The starting design is an 82-residue helical minibinder, modelled with its first two helices and the loop between them lying against a DUF1857-domain-containing protein from Pterula gracilis. All structures and outcomes here come from computation, and none has been measured experimentally.

Target: MSTLTSSTSKPAPSIAATLLVNPANEETKLTIEQLWKGLERKVREPHLFVAAFKSCDIISDDGHKVVRHAHPVPGFPGPPGPMKETVYIYPNSMIYFKGEHIRVANIVSYNEAGELLLTYSFSNGIPGPFPREGTLEGETLQGAIVASAGGVDGTLKQIRKLLKADC

Starting binder: MSEEEKTKERAEALREILRNENFVQPPYMDFIPFARHLKRSQMLEIYKEYAEFLKEKIAKTNDPDYKRMLKQAEQIIKKLEQ

Predicted starting complex, target first:
């Protein structure tokens, strides 16, 4: 099986995934204020939201621009050393993560019915190796979108879990 | 470190991530970073082990989060078997 055929010679695919923050079957409804506090917490404490991270060093933080070094657990695939990111925060609207090969946005919006939505946008592919053809890593564009929706879902569930623990 | 040693370390890292009970993460998102570096057969073995771990936790706790995670793990296993 050949290695990844498109990631080194072609732009990584840009994808996005959106979920309702408060689907009908969700017992605990999040306000935009609770959602936003959770998203800002993830900026500064990503290790509370992503099991692949061991820790995170905040290099600088003026409230609008956060420079961070997130440290993966040992054995996590990818380049050695921390994931270095500059994060731009636009309150109640968007958080933009920029790093070497990282172009990710967390976007808060409403649909036509006034329901709160959370979108993850990956304008330079999902960080890490893009799946190759012939494995689950080589799944279609649709598969990458489904995986991204899983990331949104995981964030929302972690926000709810952390809110519950604070009570 | 040899490629075989790196692969073994990555497999163990995935096992540790999946079993970390402090997080509710969809197994598919954990899957993507590892899928390039592990064989399909290794991924299948790891997710089957994880499914059994989840069944044990469900039996002890009846926690709906573990039930949801088991459903997701079973979807990944099905895809790996295709």
């Amino acid at each position: 099986m050949s290695t990844l055929t498109s990631s080194t010679s072609k732009p990584a695919p840009s994808i996005a995934a959106t979920l309702l923050v408060n689907p009908a079957n969700e017992e605990t409804k999040l306000t935009i204020e609770q959602l936003w506090k959770g998203l800002e917490r993830k900026v500064r404490e990503p290790h509370l939201f992503v099991a692949a991270f061991k820790s995170c060093d905040i290099i600088s933080d003026d409230g609008h621009k956060v420079v961070r070094h997130a440290h993966p657990v040992p054995g996590f695939p990818g380049p050695p050393g921390p994931m270095k990111e500059t994060v731009y925060i636009y309150p109640n609207s968007m958080i933009y993560f920029k790093g070497e090969h990282i172009r990710v946005a967390n976007i808060v919006s409403y649909n036509e019915a006034g329901e709160l939505l959370l979108t993850y946008s990956f304008s330079n592919g999902i960080p890490g190796p893009f799946p190759r053809e012939g494995t689950l890593e080589g799944e279609t564009l649709q598969g990458a979108i489904v995986a991204s929706a899983g990331g949104v879902d995981g964030t929302l569930k972690q926000i709810r879990k952390l809110l519950k623990a604070d009570c | 470190m040899s490629e075989e040693e790196k692969t073994k370390e990555r497999a163990e890292a995935l096992r540790e991530i999946l079993r970390n009970e402090n997080f509710v993460q969809p197994p598919y998102m954990d899957f993507i970073p590892f899928a390039r570096h592990l064989k399909r057969s290794q991924m299948l073995e790891i997710y089957k082990e994880y499914a059994e771990f989840l069944k044990e936790k469900i039996a002890k706790t009846n926690d709906p989060d573990y039930k949801r995670m088991l459903k997701q793990a079973e979807q990944i296993i099905k895809k790996l078997e295709q």

The binder's first helix meets the target loop at V73–P77. The connecting loop sets binder F23 against target L48–A51 and hydrogen-bonds through its backbone to target Q158 and K161. The second helix covers target F76, L136 and A147. Each variant is compared with the incumbent, the best design so far, and replacements always refer to the binder.

E21Q+K79V ranks worse than the start. The pose shifts, and loop residue 21 loses its backbone hydrogen bond to target K161, while position 79 gives up a marginal contact with target L136. New packing by binder Y28 and M29 apparently does not compensate.

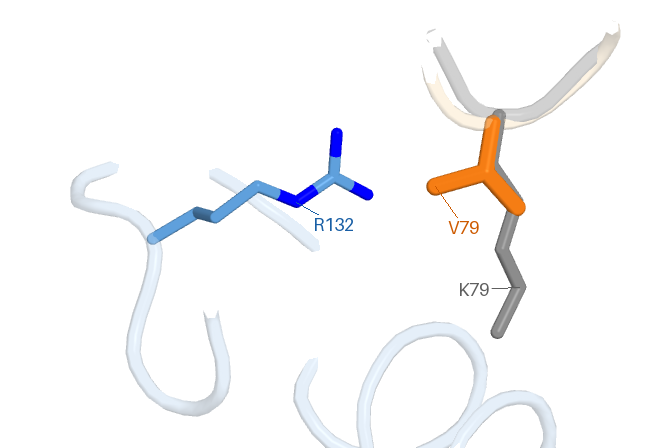
K79V near target R132, with the old binder overlaid on the new pose; in close-ups the old side chain is gray, the new one orange and target residues blue. In every panel, a dashed line is a polar contact in that particular model; the description keeps to bonds found in a majority of the models.

With A13R+Y28F, computed binding drops sharply, and no reliable pose emerges. In the incumbent, binder A13 lies against target G75, and binder Y28 against target V146 and A147. Arginine may be too long for the first site, but the lost tyrosine hydroxyl could also matter.

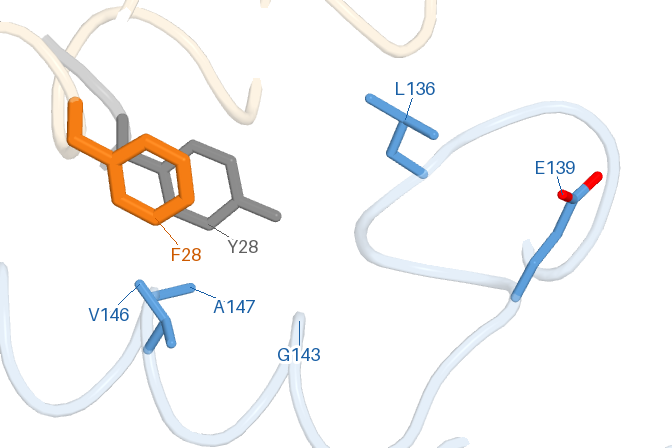
Y28F with target L136, E139, G143, V146 and A147.

A13H+N20H+E21W+V24I is predicted to bind more weakly. The binder adopts a different pose, with its H13 at target Y88, Y90 and Y96 and its W21 at target S14, I15 and S123. These contacts come in place of the backbone bonds from positions 21 and 24 to target K161 and Q158.

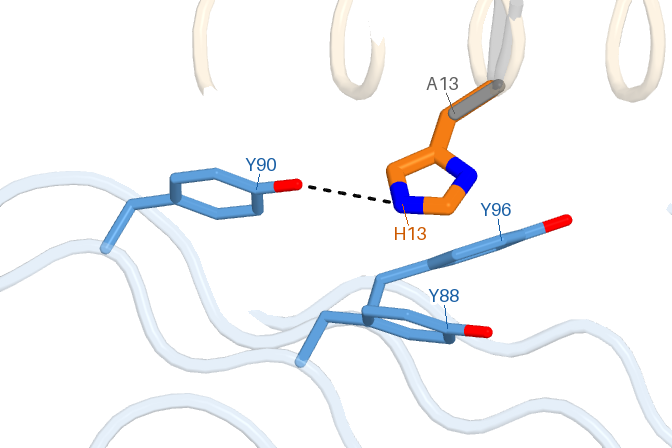
A13H with target Y88, Y90 and Y96, the old binder overlaid on the new pose.

R10Y+E21R+Q25E+R40K ranks worse. Binder Y10 keeps the contact with target P77, and position 40 stays peripheral. Binder E25 gains a salt bridge to target K157 but sits near the like-charged target D153, and binder R21 loses the backbone bond to target K161. Those costs may outweigh the new ion pair.

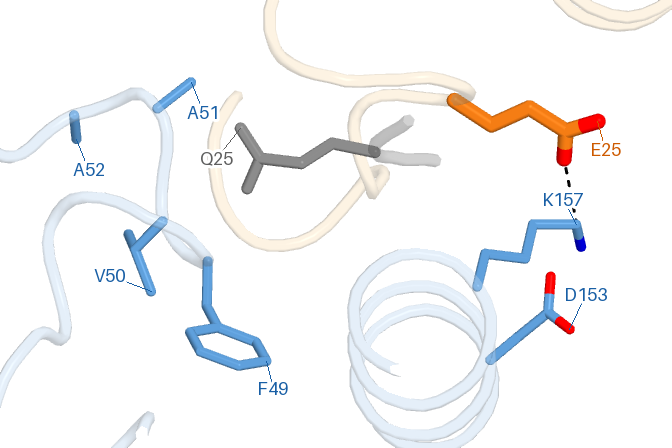
Q25E with target F49–A52, D153 and K157.

Computed binding goes up with F23V+A35L, which becomes the incumbent. The smaller valine keeps target F49, V50 and A51 while releasing L48 and Q158. Leucine, in the loop after the second helix, reaches the hydrophobic target L136, where alanine only grazed target E137. Binder E16, N20 and P33 also gain packing, suggesting a better overall fit, though the two replacements cannot be credited separately.

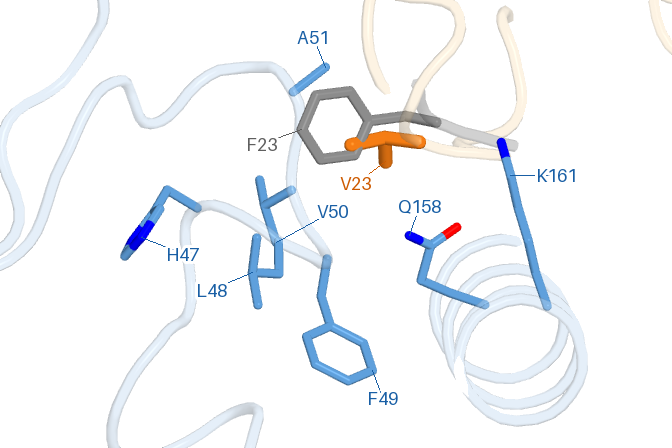
F23V with target H47–A51, Q158 and K161.

I17A+M29I+R40E+D65R is predicted to bind much more weakly. Binder I17 spans target A51, A52, V73 and F76, whereas alanine retains only A52. Binder I29 adds contacts with target F122, I126 and S148, and positions 40 and 65 make no lasting ones. Lost hydrophobic packing at position 17 is a plausible cause.

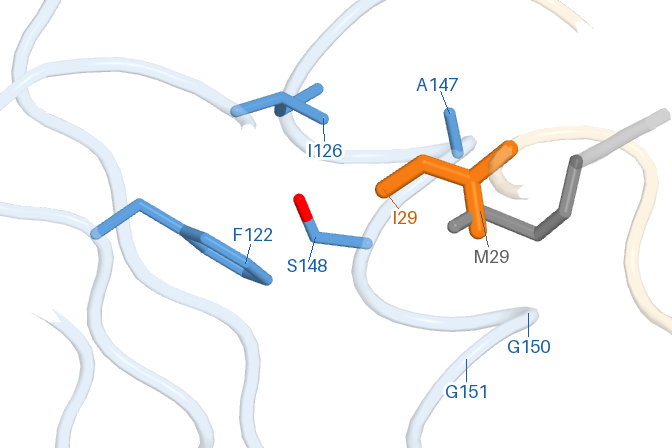
M29I with target F122, I126, A147, S148, G150 and G151.

E9K+N22M+L35F ranks far worse and yields no trustworthy pose. It alters the binder residues at target G75, Q158 and L136 together. Methionine might disturb the loop shape behind the backbone bond to Q158, or phenylalanine might crowd L136.

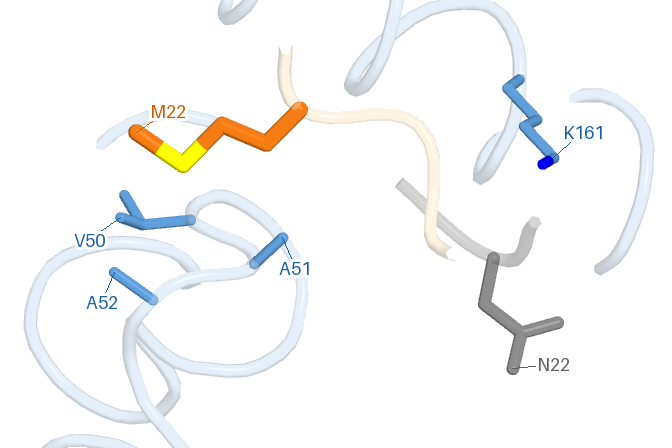
N22M with target V50–A52 and K161, the variant overlaid on the earlier pose.

For E16G+V24T+P26Y+F34M, computed binding goes down. Binder T24 adds a hydrogen bond to target Q158, binder Y26 extends over target G150, G151 and G154, and binder M34 still meets target F76 and P77. Glycine at 16, however, loses target V73 and may destabilize the first helix.

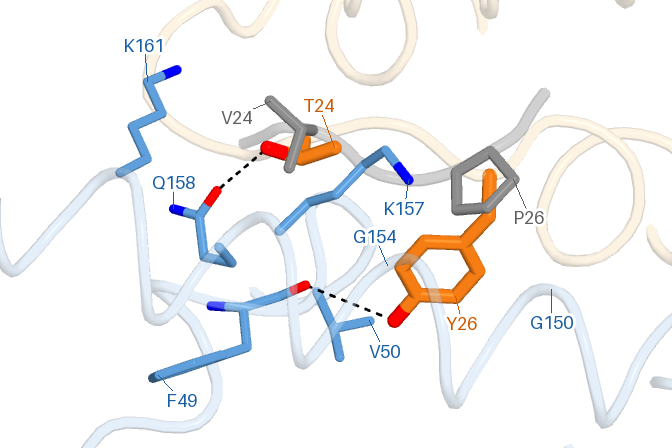
V24T and P26Y with target F49, V50, G150, G154, K157, Q158 and K161.

E9Y+K79N ranks worse. The tyrosine adds target P74 to the existing contact with G75, and position 79 stays clear of the target. The contacts do not explain the decline.

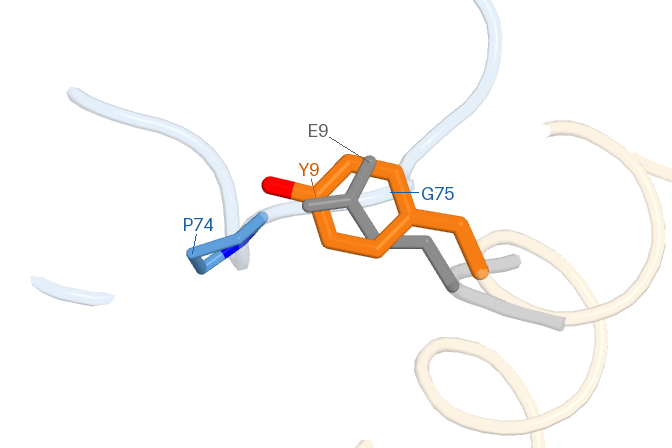
E9Y with target P74 and G75.

E16K+V23I+F34S+R36K lowers computed binding steeply, leaving no dependable pose. Serine removes the binder's aromatic ring from target F76 and P77, a likely cost. The changes facing target V73, F49–A51 and P131 may also contribute.

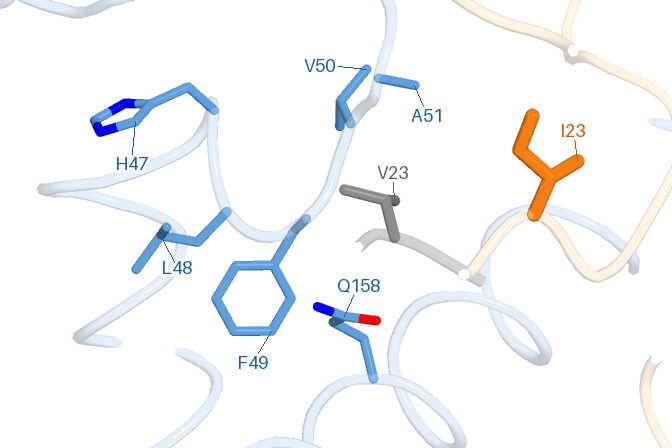
V23I with target H47–A51 and Q158, the variant overlaid on the earlier pose.

V24T+F34L ranks about level with the incumbent, which stays. Leucine preserves the packing on target F76 and P77, suggesting that a nonaromatic hydrophobe can serve there. The pose shifts, and binder T24 loses the backbone bond to target Q158 while binder N22 gains one to target K161.

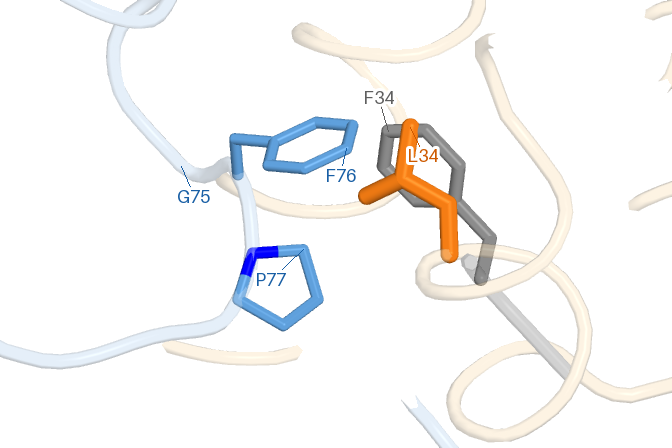
F34L with target G75, F76 and P77.

E16D+V23L+Q25M+I32T is predicted to bind far more weakly, and its placement is uncertain. Two replacements fall in the loop over target F49–A51, while the others shorten the side chains facing target V73 and F130. Position 23 may be sensitive to shape, although neither leucine nor isoleucine is tested there alone.

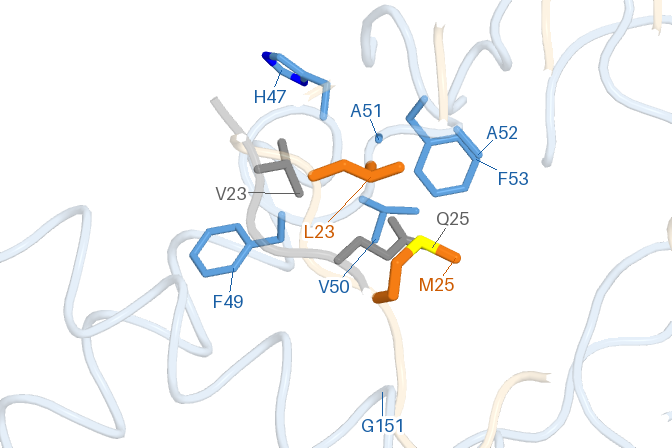
V23L and Q25M with target H47, F49–F53 and G151, the variant overlaid on the earlier pose.

E9A+P26S+H37Y ranks better and is carried forward. Binder A9 only brushes target P74 and G75, and binder S26 keeps target G150. The tyrosine at 37 reaches target P129 as well as P77. Aromatic rings pack well on proline, so this bridge between two target loops may account for the gain.

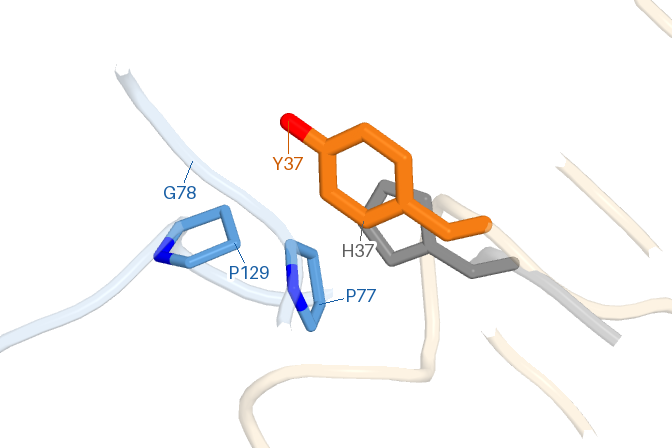
H37Y with target P77, G78 and P129.

R10H+I32M+R36G+Y47M is predicted to bind more tightly and takes over as incumbent. Where arginine made glancing contact, binder H10 hydrogen-bonds to the backbone of target G75 and packs on P77. Binder M32 lies on target F130 instead of P131 and G138, a pairing that suits its flexible, nonpolar chain. These gains may offset the loss of binder R36's packing and hydrogen bond at target F130. Position 47 remains outside the interface.

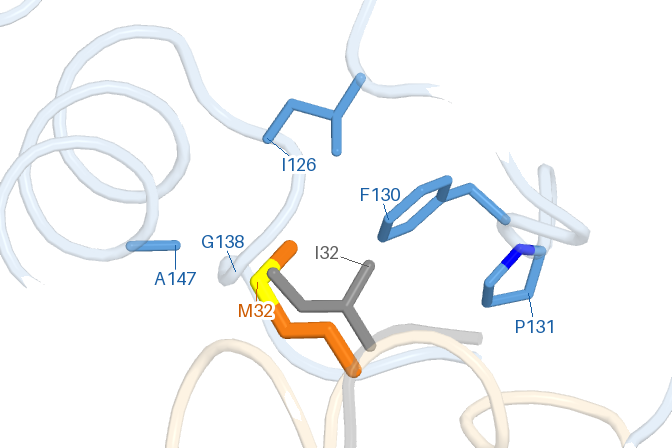
I32M with target I126, F130, P131, G138 and A147.

Under M29F+D65N, computed binding falls a long way. The pose shifts, and binder F29 holds no stable contact, whereas methionine rested on target A147. Position 65 also loses its faint contact with target K157. Either replacement could be responsible.

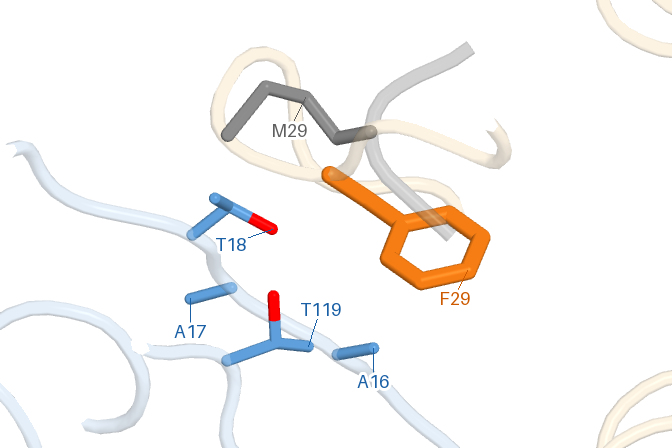
M29F with target A16, A17, T18 and T119, the old binder overlaid on the new pose.

Y28A+M29F leaves computed binding essentially unchanged and is not kept. Binder A28 still touches target A147, and binder F29 now packs against target F122, A147, S148 and G151, though binder E21 loses its bond to target K161. Phenylalanine at 29 can therefore be accommodated. The smaller neighbor may make room for it, or D65N may have caused the preceding drop.

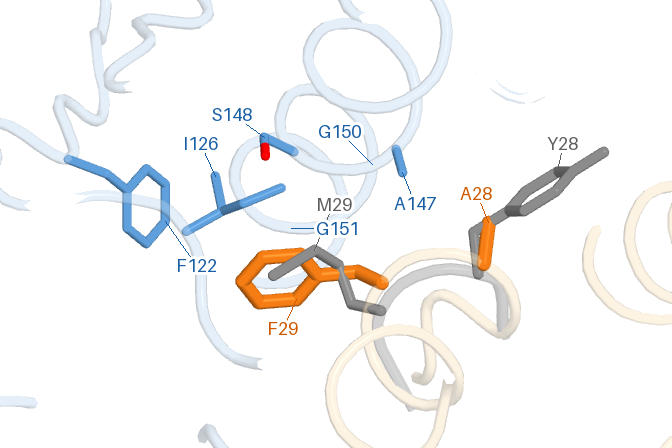
M29F and Y28A with target F122, I126, A147, S148, G150 and G151.

A9Y+N20W+S26L+M29K ranks much worse, without a credible pose. Larger side chains are introduced where the incumbent faces target G75, A51 and G150, and a charge where it faces target A147. Crowding and the cost of burying lysine are both possible explanations.

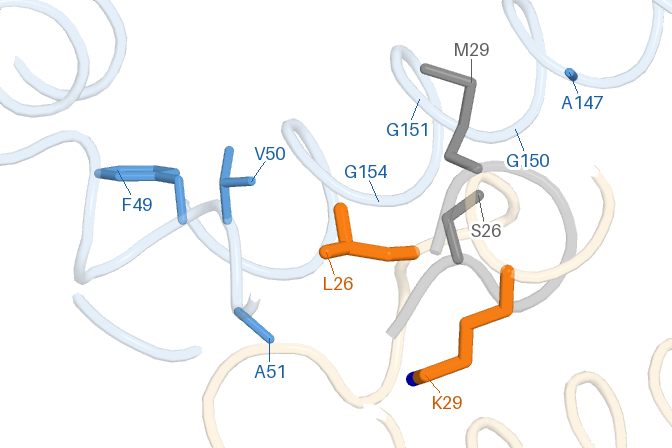
M29K and S26L with target F49–A51, A147, G150, G151 and G154, the variant overlaid on the earlier pose.

With A13F+S26D+L35V, computed binding goes down markedly. Binder F13 spreads over target A52, V73 and G75–P77, but binder I17 loses A52 and F76, as though displaced by the ring. Binder D26 puts a charge against target G150, and the shorter binder V35 no longer holds target P131, T135 and L136.

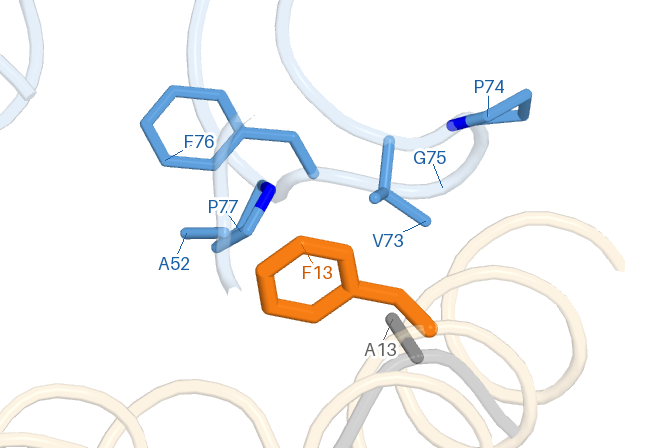
A13F with target A52 and V73–P77.

The best design carries E9A+R10H+F23V+P26S+I32M+A35L+R36G+H37Y+Y47M. It ranks far better than the start, and its interface is predicted with confidence.

Final binder: MSEEEKTKAHAEALREILRNENVVQSPYMDFMPFLGYLKRSQMLEIMKEYAEFLKEKIAKTNDPDYKRMLKQAEQIIKKLEQ

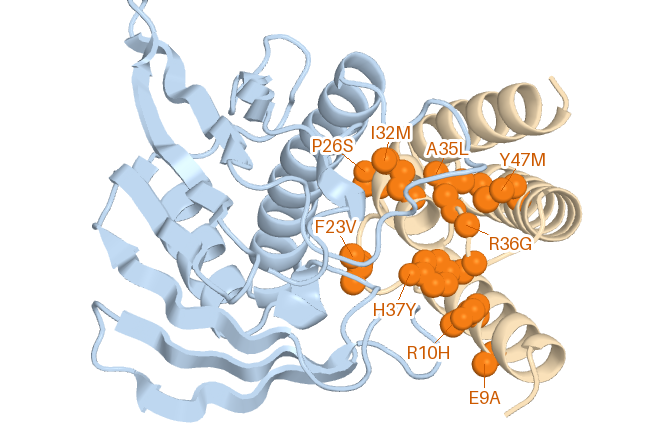
The final complex, with the target pale blue, the binder pale orange and side chains that differ from the start as orange spheres.

The predictions favor a binder that covers this target's nonpolar loops with closely sized side chains, although the role of each position is inferred from combined replacements. At target A51, A52 and V73–P77, they favor a small residue at binder position 13, isoleucine at 17, a hydrogen-bonding histidine at 10 and a hydrophobe such as phenylalanine or leucine at 34. Binder V23 suits target F49–A51, with the neighboring backbone bonded to target Q158 and K161. Around target P129–L136, the preferred binder residues are methionine at 32, leucine at 35 and tyrosine at 37, while position 29 stays nonpolar against target A147.

The changes to avoid, on these predictions, are bulk at binder position 13, shortening at 17 or 35, a small polar residue at 32 or 34, and charge at 26 or 29. Extra contacts at one position often fail to raise computed binding when established packing or backbone bonds are lost elsewhere.